Tuning a minibinder against beta-hydroxyacyl-ACP dehydratase

The starting design is a helical minibinder of 79 residues, set against a bacterial beta-hydroxyacyl-ACP dehydratase.

Target sequence: MTEYWQDLKLEGKETSGRLVAKALFAPKSLWFSGHFPGYPIVPGVALLYLVAEVLRRGEAEGDRMTVESIRRVRFRQPVRPGDSLTVLVSTEEGGRDGAYLFRLLSGEETVCTGSVLARLDRSVDAR

Starting design: YYYYYYYYYYYFRYFLRLLRKALAKGKISEEEARDLLRLMLLLKAIMNGEESVDINKEAKDVDALFDKLIEEVKEERKQ

Co-folded model of the target and the binder:
């Protein structure tokens, strides 16, 4: 996903293994086309895409990673154009392999939480 | 809850239109569009109260819907 949609930068991995990224949806983002006239809001699928991309970059090292399921996703606050987001992703304690918890923040405020089950899609050439 | 449902449920139709237009204009790759479509279908399942997603069924639904979307984009380019 390119400059037409969002900015996403993986900041790094904490000592705990938690991934930290920063994201921004510029006012001209295509995500706001039709959503909603006069009241632009980042759609939930765009927030989930941030989580998937953080995992791809941080856990799969750029290999393809498929989200197989999502659970307990809660959108606590709307995200507006220009809001700077922090994306936090960590392994789910007591969860099965490939289970991750995520939390998205605007400043100190939680805007979205949930968990995903993701599978690493290794190609034949990624042995 | 109700505001939650209106916000995300009503959105699915606009999302498909957004993907179709973005694909036609080259603003998103086919692989990226498939990934987004998968995420949207998972969201839709959650909003419908489904506790678990049937991976085999969901995968087939994504492929079928994506193939139809790609066909529509190709027909549009012929016009």
């Amino acid at each position: 996903m390119t400059e037409y949609w969002q900015d996403l930068k993986l900041e790094g991995k904490e000592t705990s293994g938690r991934l930290v990224a920063k994201a921004l949806f510029a006012p001209k983002s295509l995500w706001f086309s039709g959503h909603f006239p006069g009241y632009p809001i980042v759609p939930g699928v765009a927030l989930l895409y941030l989580v998937a991309e953080v995992l791809r970059r941080g856990e799969a090292e750029g290999d393809r990673m498929t989200v197989e399921s999502i659970r307990r996703v809660r959108f606590r606050q709307p995200v507006r154009p220009g809001d700077s987001l922090t994306v936090l992703v960590s392994t789910e304690e007591g969860g099965r392999d490939g289970a991750y918890l995520f939390r998205l923040l605007s400043g100190e405020e939680t805007v979205c939480t949930g968990s995903v089950l993701a599978r690493l899609d290794r190609s034949v050439d990624a042995r | 809850y109700y505001y939650y449902y209106y916000y995300y449920y009503y959105y699915f139709r606009y999302f498909l239109r957004l993907l179709r237009k973005a694909l036609a204009k080259g603003k998103i790759s086919e692989e990226e569009a498939r990934d987004l479509l998968r995420l949207m279908l998972l969201l839709k399942a959650i909003m419908n109260g489904e506790e678990s997603v049937d991976i085999n069924k969901e995968a087939k639904d994504v492929d079928a819907l994506f193939d139809k979307l790609i066909e529509e984009v190709k027909e549009e380019r012929k016009q």

The binder's first helix lays aromatic side chains against target Phe36, Pro43, Val45 and Phe75, while its far end and the following loop gather around target Trp5. The second helix presents Leu36, Leu39 and Leu43 to a hydrophobic surface that includes target Trp31, Leu48 and Tyr49, and also runs beside the strand carrying target Ile70. The third helix reaches target Glu68 through Ile55. All structures and effects on binding here come from computation, not experiment.

1. Q: What happens with L36Y and M40L, both in the second helix? A: Predicted affinity decreases. Binder Tyr36 reaches target Trp5 and hydrogen-bonds to Gln6, but binder Leu40 only grazes target Val45, where the methionine sits snugly. Binder Lys27 also loses its backbone hydrogen bond to target Trp5. The new contacts may not repay these losses.

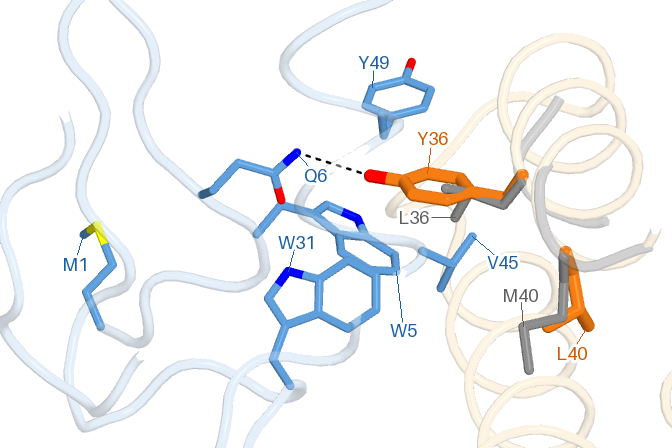
L36Y and M40L near target Trp5, Gln6, Val45 and Tyr49, with old side chains gray, new ones orange and target residues blue. The close-ups each come from a single predicted structure, whose polar contacts are dashed; the discussion ignores those that don't recur across predictions.

2. Q: How do Y7G and L18V fare in the first helix? A: The calculation disfavors them. Glycine gives up the tyrosine's contacts with target Phe36 and Ile41, and the shorter valine keeps target Trp5 but misses Trp31. Both new residues are also poorer helix formers, which may add to the cost.

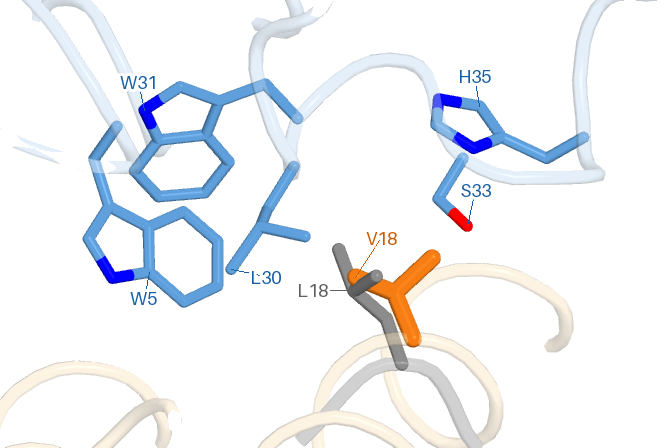
L18V beside target Trp5, Leu30 and Trp31.

3. Q: What about Y4F in the first helix, with I28N in the following loop? A: This variant has lower predicted affinity. Binder Phe4 extends its reach from target Phe75 to Arg76, Gln77 and Pro78. However, polar Asn28 largely abandons the isoleucine's contacts with target Met1 and Trp5, and binder Ala22 and Lys27 lose their links to that tryptophan. Loosening this cluster is a plausible cause.

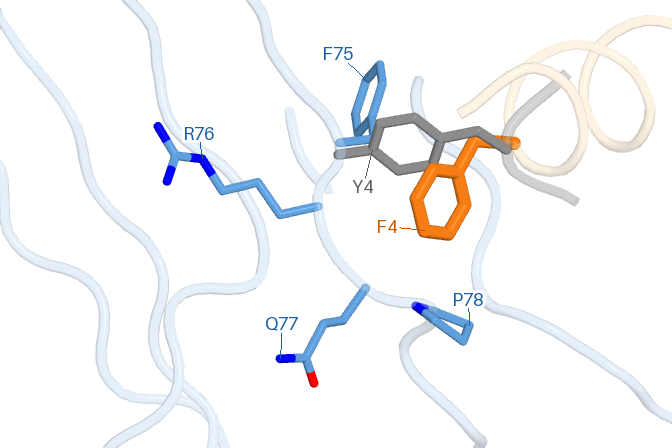
Y4F near target Phe75, Arg76, Gln77 and Pro78, with the old binder overlaid on the new pose.

4. Q: How does the first helix respond to Y7F and Y11V? A: Predicted affinity is essentially unchanged. Binder Phe7 keeps target Phe36 but loses Ile41, while binder Val11 meets target His35 and Phe36, where the tyrosine has no consistent partner. That gain may be offset by binder Tyr8 leaving target Gly44 and Phe75.

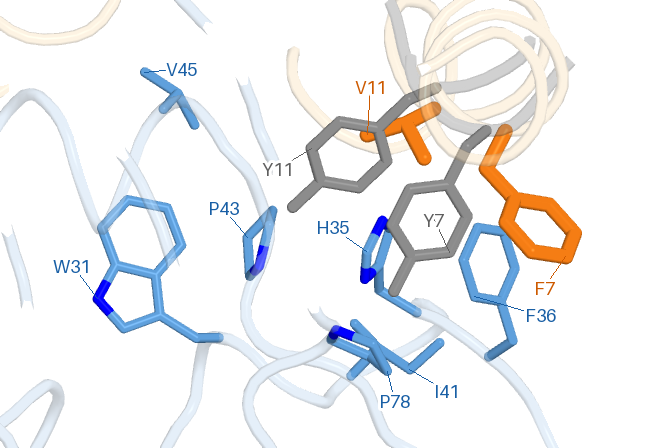
Y7F and Y11V near target His35, Phe36 and Ile41.

5. Q: What follows from Y4I in the first helix and L42N in the second? A: The calculation has no clear preference. Binder position 4 loses contact with target Phe75. Binder Asn42 stays against target Ser69 and Ile70, and its amide adds a hydrogen bond to the Ile70 backbone, which suggests that this strand can accommodate a polar neighbor.

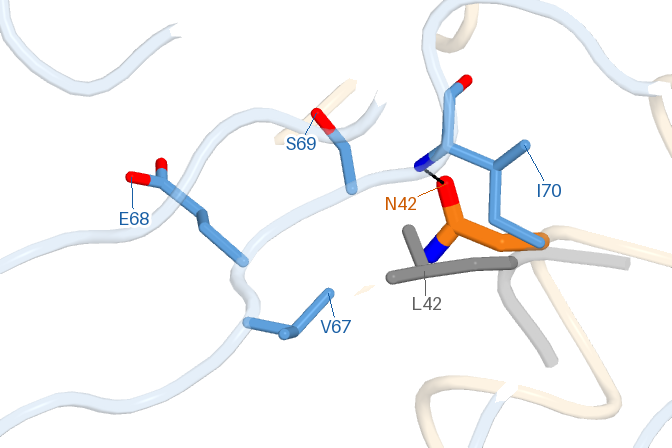
L42N alongside target Val67, Glu68, Ser69 and Ile70.

6. Q: What do E31W and L42S do in the second helix? A: Predicted affinity stays about level, although the pose shifts. The new tryptophan trades a salt bridge with target Arg64 for contact with Arg56, Thr66 and Val124, and the serine retains only target Ile70. Binder Asp35 switches its salt bridge from target Arg64 to Arg56, perhaps cushioning the change.

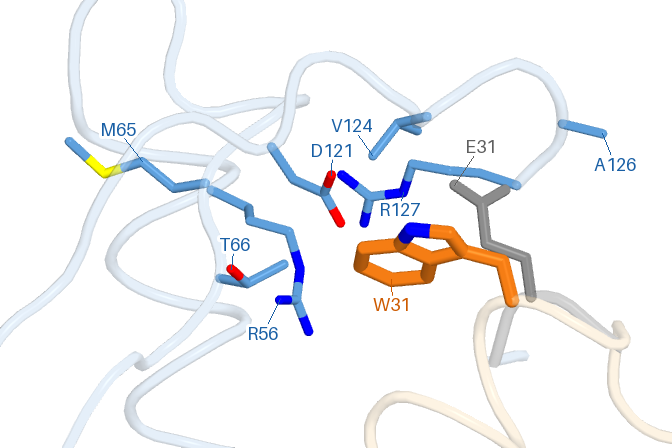
E31W among target Arg56, Thr66 and Val124.

7. Q: How does L36S in the second helix fare with I55R in the third? A: Predicted affinity decreases sharply. Binder Ser36 hydrogen-bonds to target Tyr49 but loses the leucine's contacts with Met1 and Trp31. Binder Arg55 adds a salt bridge to target Glu68, yet lies near the like-charged Arg119, and the pose shifts. Lost hydrophobic contact and charge repulsion could both contribute.

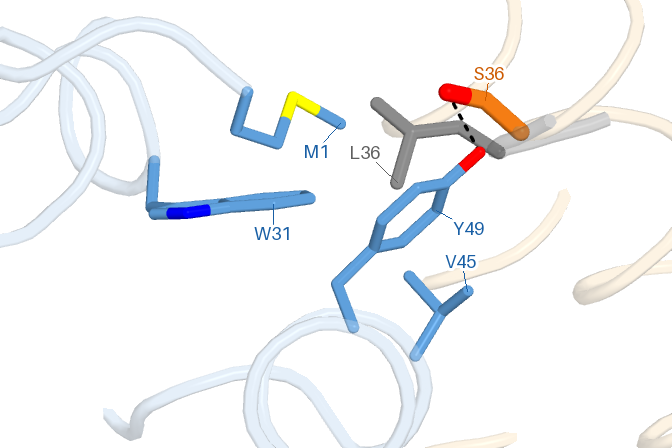
L36S near target Met1, Trp31 and Tyr49.

8. Q: What is the effect of L36I and I46H in the second helix? A: Predicted affinity increases, and both substitutions carry forward in the best design so far. Binder Ile36 keeps target Trp31 and Tyr49 while exchanging Met1 for Trp5. Where binder Ile46 meets only target Ile70, histidine also reaches Arg71, Arg72 and Val73, hydrogen-bonding to the Val73 backbone. A ring with polar nitrogens seems well suited to this stretch, though neither substitution is tested alone.

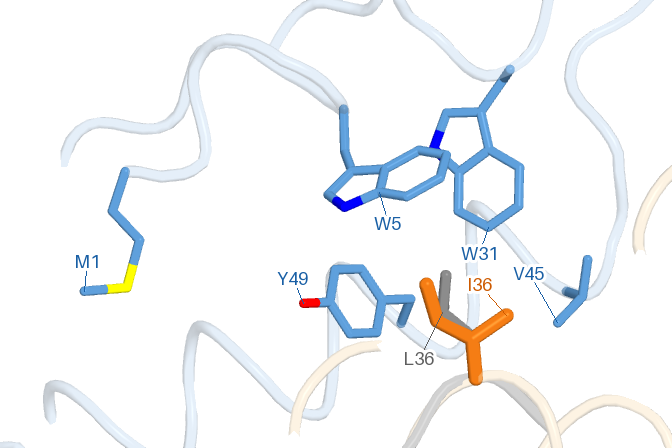
L36I among target Met1, Trp5, Trp31 and Tyr49.

9. Q: What about K27Q in the loop and D35E in the second helix? A: They make little difference to predicted affinity relative to the best design so far. Binder Gln27 only brushes target Tyr4, against which the lysine rests. Position 35 exchanges its salt bridge with target Arg64 for contact with Tyr49, and binder Glu31 loses its bridge too, so these charge pairs appear dispensable.

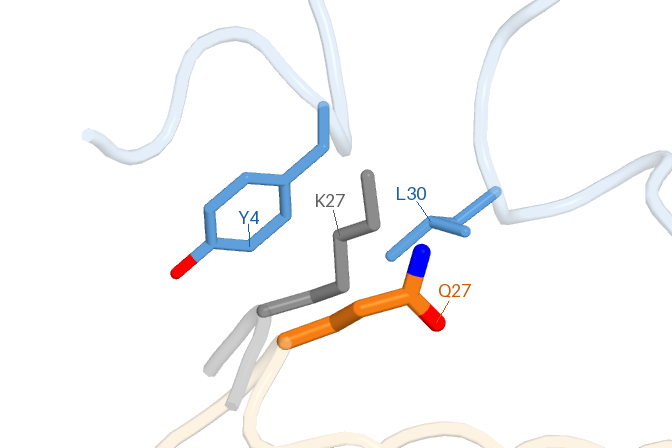
K27Q beside target Tyr4 and Leu30.

10. Q: How does the second helix take R38K and L43A? A: The pair is disfavored by the calculation. Binder Leu43 nestles against target Gly44, Leu48 and Phe75, whereas alanine scarcely reaches this patch. Binder Lys38 also has less contact with target Thr66 than the arginine does. Unfilled hydrophobic space is a likely cost, though the two effects cannot be separated.

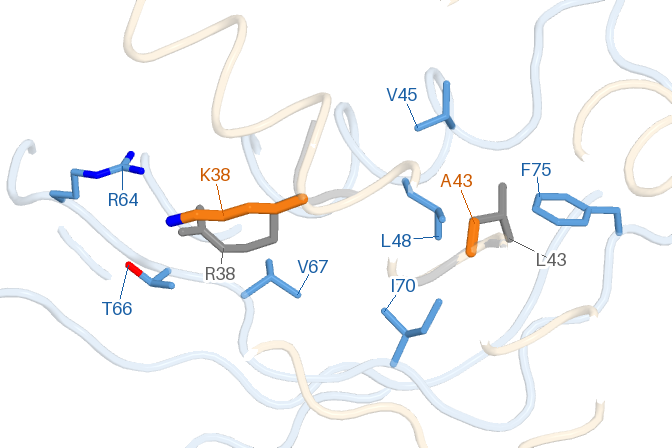
L43A and R38K near target Leu48, Thr66, Ile70 and Phe75.

11. Q: What comes of Y14F and L19N in the first helix? A: Predicted affinity falls. Without its hydroxyl, binder residue 14 keeps target Gly34 but loses Phe36. Position 19 is marginal to target Trp5 either way, but neighboring binder Leu18 loses target Trp31. The hydroxyl may matter, or asparagine may unsettle the helix.

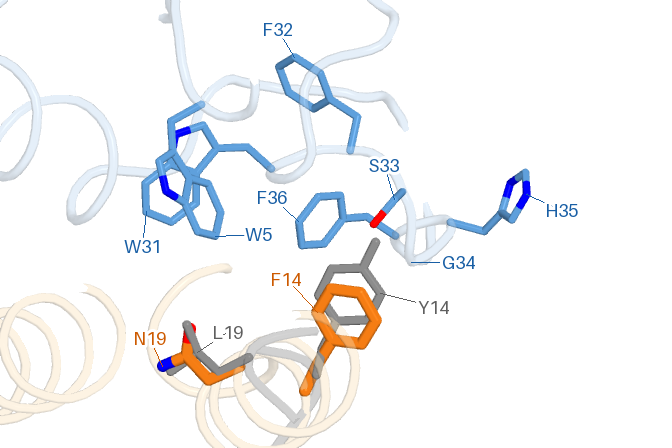
Y14F and L19N with target Trp5, Trp31, Gly34 and Phe36.

12. Q: What happens with V53Y and D54N, in the loop before the third helix? A: The calculation rates this variant about even with the best design so far. Binder Tyr53, like the valine, merely skims the target strand. Binder Asn54 settles against target Glu68, possibly because its negative charge is gone, while binder His46 loses contact with target Arg72.

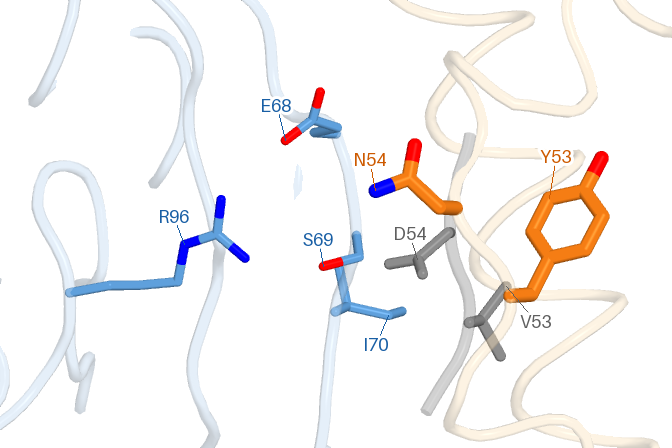
D54N and V53Y near target Glu68, Ser69 and Ile70.

13. Q: How do K27W in the loop and L43W in the second helix fare? A: They are strongly disfavored by the calculation. Binder Trp27 keeps target Tyr4 and adds Leu30, while binder Trp43 loses target Gly44 and gains Ile70 and Val73. Binder Leu42 leaves target Ile70, and the salt bridges to target Arg64 disappear. The contacts alone do not explain so large a drop, but tryptophan may be too bulky for position 43.

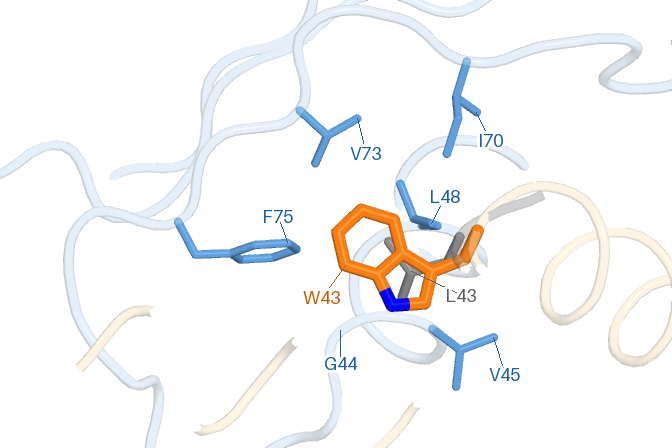
L43W among target Gly44, Leu48, Ile70, Val73 and Phe75.

14. Q: What about L42A in the second helix, with D54E in the loop after it? A: Predicted affinity decreases. Binder Leu42 spans target Val67 through Ile70, but alanine reaches only Ile70, and binder residue 54 remains peripheral. New backbone hydrogen bonds, from binder Glu51 and Val53 to target Arg72 and Ile70 respectively, apparently do not compensate. Serine at position 42 is tolerated in variant 6, in a different setting, so size alone may not be the reason.

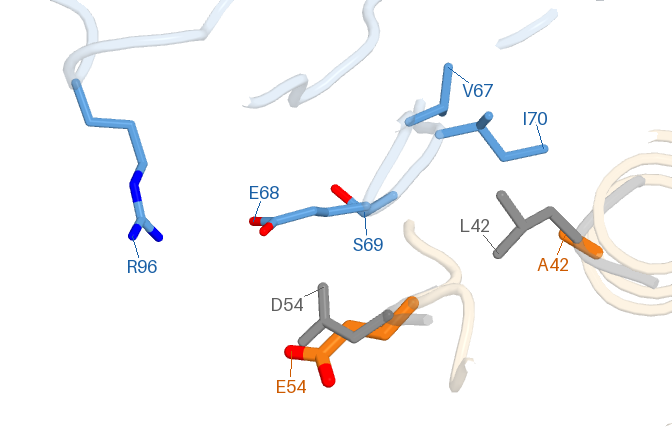
L42A and D54E along target Val67, Glu68, Ser69 and Ile70.

15. Q: What do D35Q in the second helix and S52W in the following loop bring? A: Predicted affinity hardly moves. Binder Gln35 replaces the salt bridge to target Arg64 with a hydrogen bond to Arg56. Unlike the serine, binder Trp52 covers a broad patch, including target Ser69 to Arg71 and Ser115 to Leu117. Meanwhile binder Tyr11 loses target Phe36 and binder His46 loses target Arg72, which may cancel the gain.

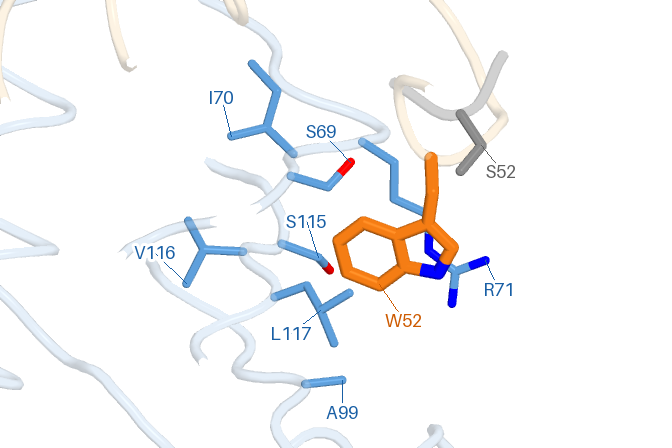
S52W against target Ser69, Arg71, Ala99 and Leu117.

16. Q: How does the first helix take Y3E and F15H? A: The calculation is indifferent. Binder Glu3 gives up the tyrosine's contact with target Ile41 and only just reaches Pro78. Binder His15 meets the same target residues as the phenylalanine, Trp31, Pro43 and Val45, suggesting that a smaller, more polar ring can serve here.

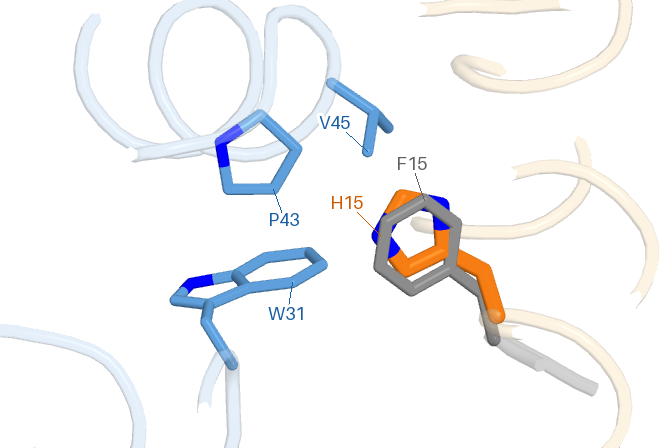
F15H beside target Trp31, Pro43 and Val45.

17. Q: What is the result of R38F and L43I in the second helix? A: Predicted affinity goes down. Binder Phe38 leaves target Thr66 and finds only glancing contacts. Binder Ile43 keeps target Leu48 and gains Val45 but loses Gly44 and Phe75. Isoleucine matches leucine in size but branches nearer the backbone, so shape may matter here as well as hydrophobicity.

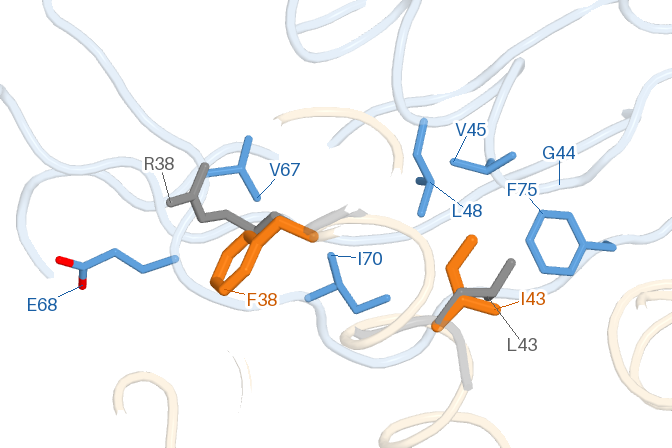
L43I and R38F near target Val45, Leu48, Val67 and Phe75.

18. Q: What happens with F15L in the first helix and E32M in the second? A: The calculation favors this variant, and both substitutions are kept. Binder Leu15 preserves the contacts with target Trp31, Pro43 and Val45. Where binder Glu32 hardly engages, methionine lies against target Thr2, Trp5 and Tyr49, plausibly because a flexible, uncharged chain suits those rings. Binder Tyr11 also gains target Pro43, and binder Asp35 moves its salt bridge from target Arg64 to Arg56. Either substitution, or both, could be responsible.

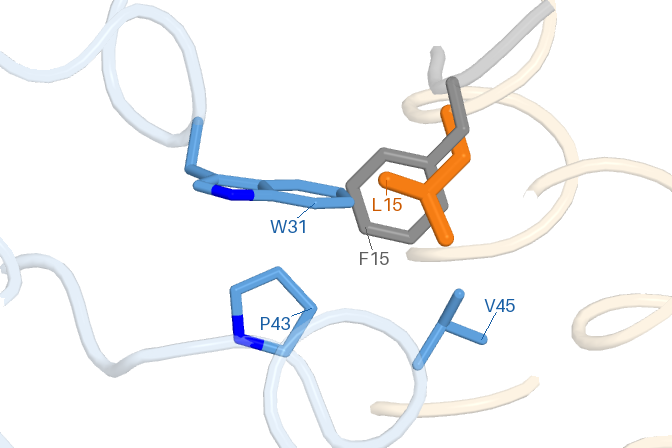
F15L beside target Trp31, Pro43 and Val45.

The best design overall is variant 18, which carries F15L, E32M, L36I and I46H. Its predicted affinity is far higher than that of the starting design, and its interface is modelled with confidence.

Final design: YYYYYYYYYYYFRYLLRLLRKALAKGKISEEMARDILRLMLLLKAHMNGEESVDINKEAKDVDALFDKLIEEVKEERKQ

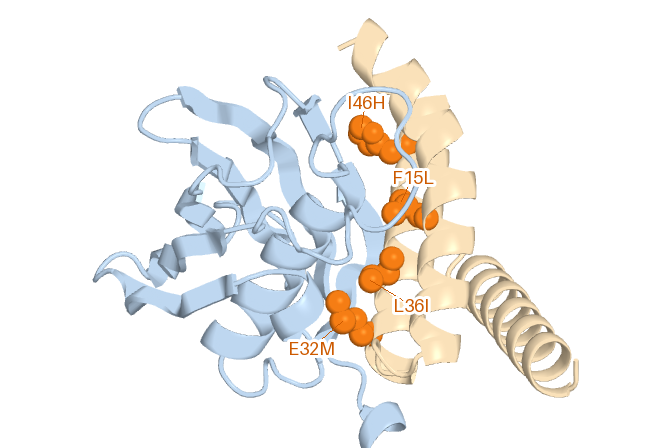
The whole final complex, with the target pale blue, the binder pale orange and the side chains that differ from the start as orange spheres.

What, then, does this target want from a binder? The predictions favor a hydrophobic second helix with closely fitted, medium-sized side chains. Binder Met32 and Ile36 cover the aromatic patch of target Trp5, Trp31 and Tyr49, while binder Leu39, Met40 and Leu43 continue across target Val45, Leu48 and Phe75. Along the target strand, the favored design combines packing with backbone hydrogen bonding, through binder Leu42 and His46.

On the first helix, the favored arrangement has leucine at position 15, where rings are also tolerated, and tyrosines at 4, 8, 11 and 14, the last two hydrogen-bonding to the target backbone. Binder Leu18, Ala22 and Ile28 supply nonpolar cover for target Trp5.

Because substitutions come in pairs, the cautions are inferences. The predictions disfavor every variant that replaces binder Leu43, whether with a smaller, larger or differently branched residue. They also argue against serine or tyrosine at position 36, alanine at 42, and thinning the cover over target Trp5 and Trp31. Salt bridges to target Arg64 seem expendable, and extra contact from the binder's loop at positions 52 to 54 brings no evident gain in predicted affinity.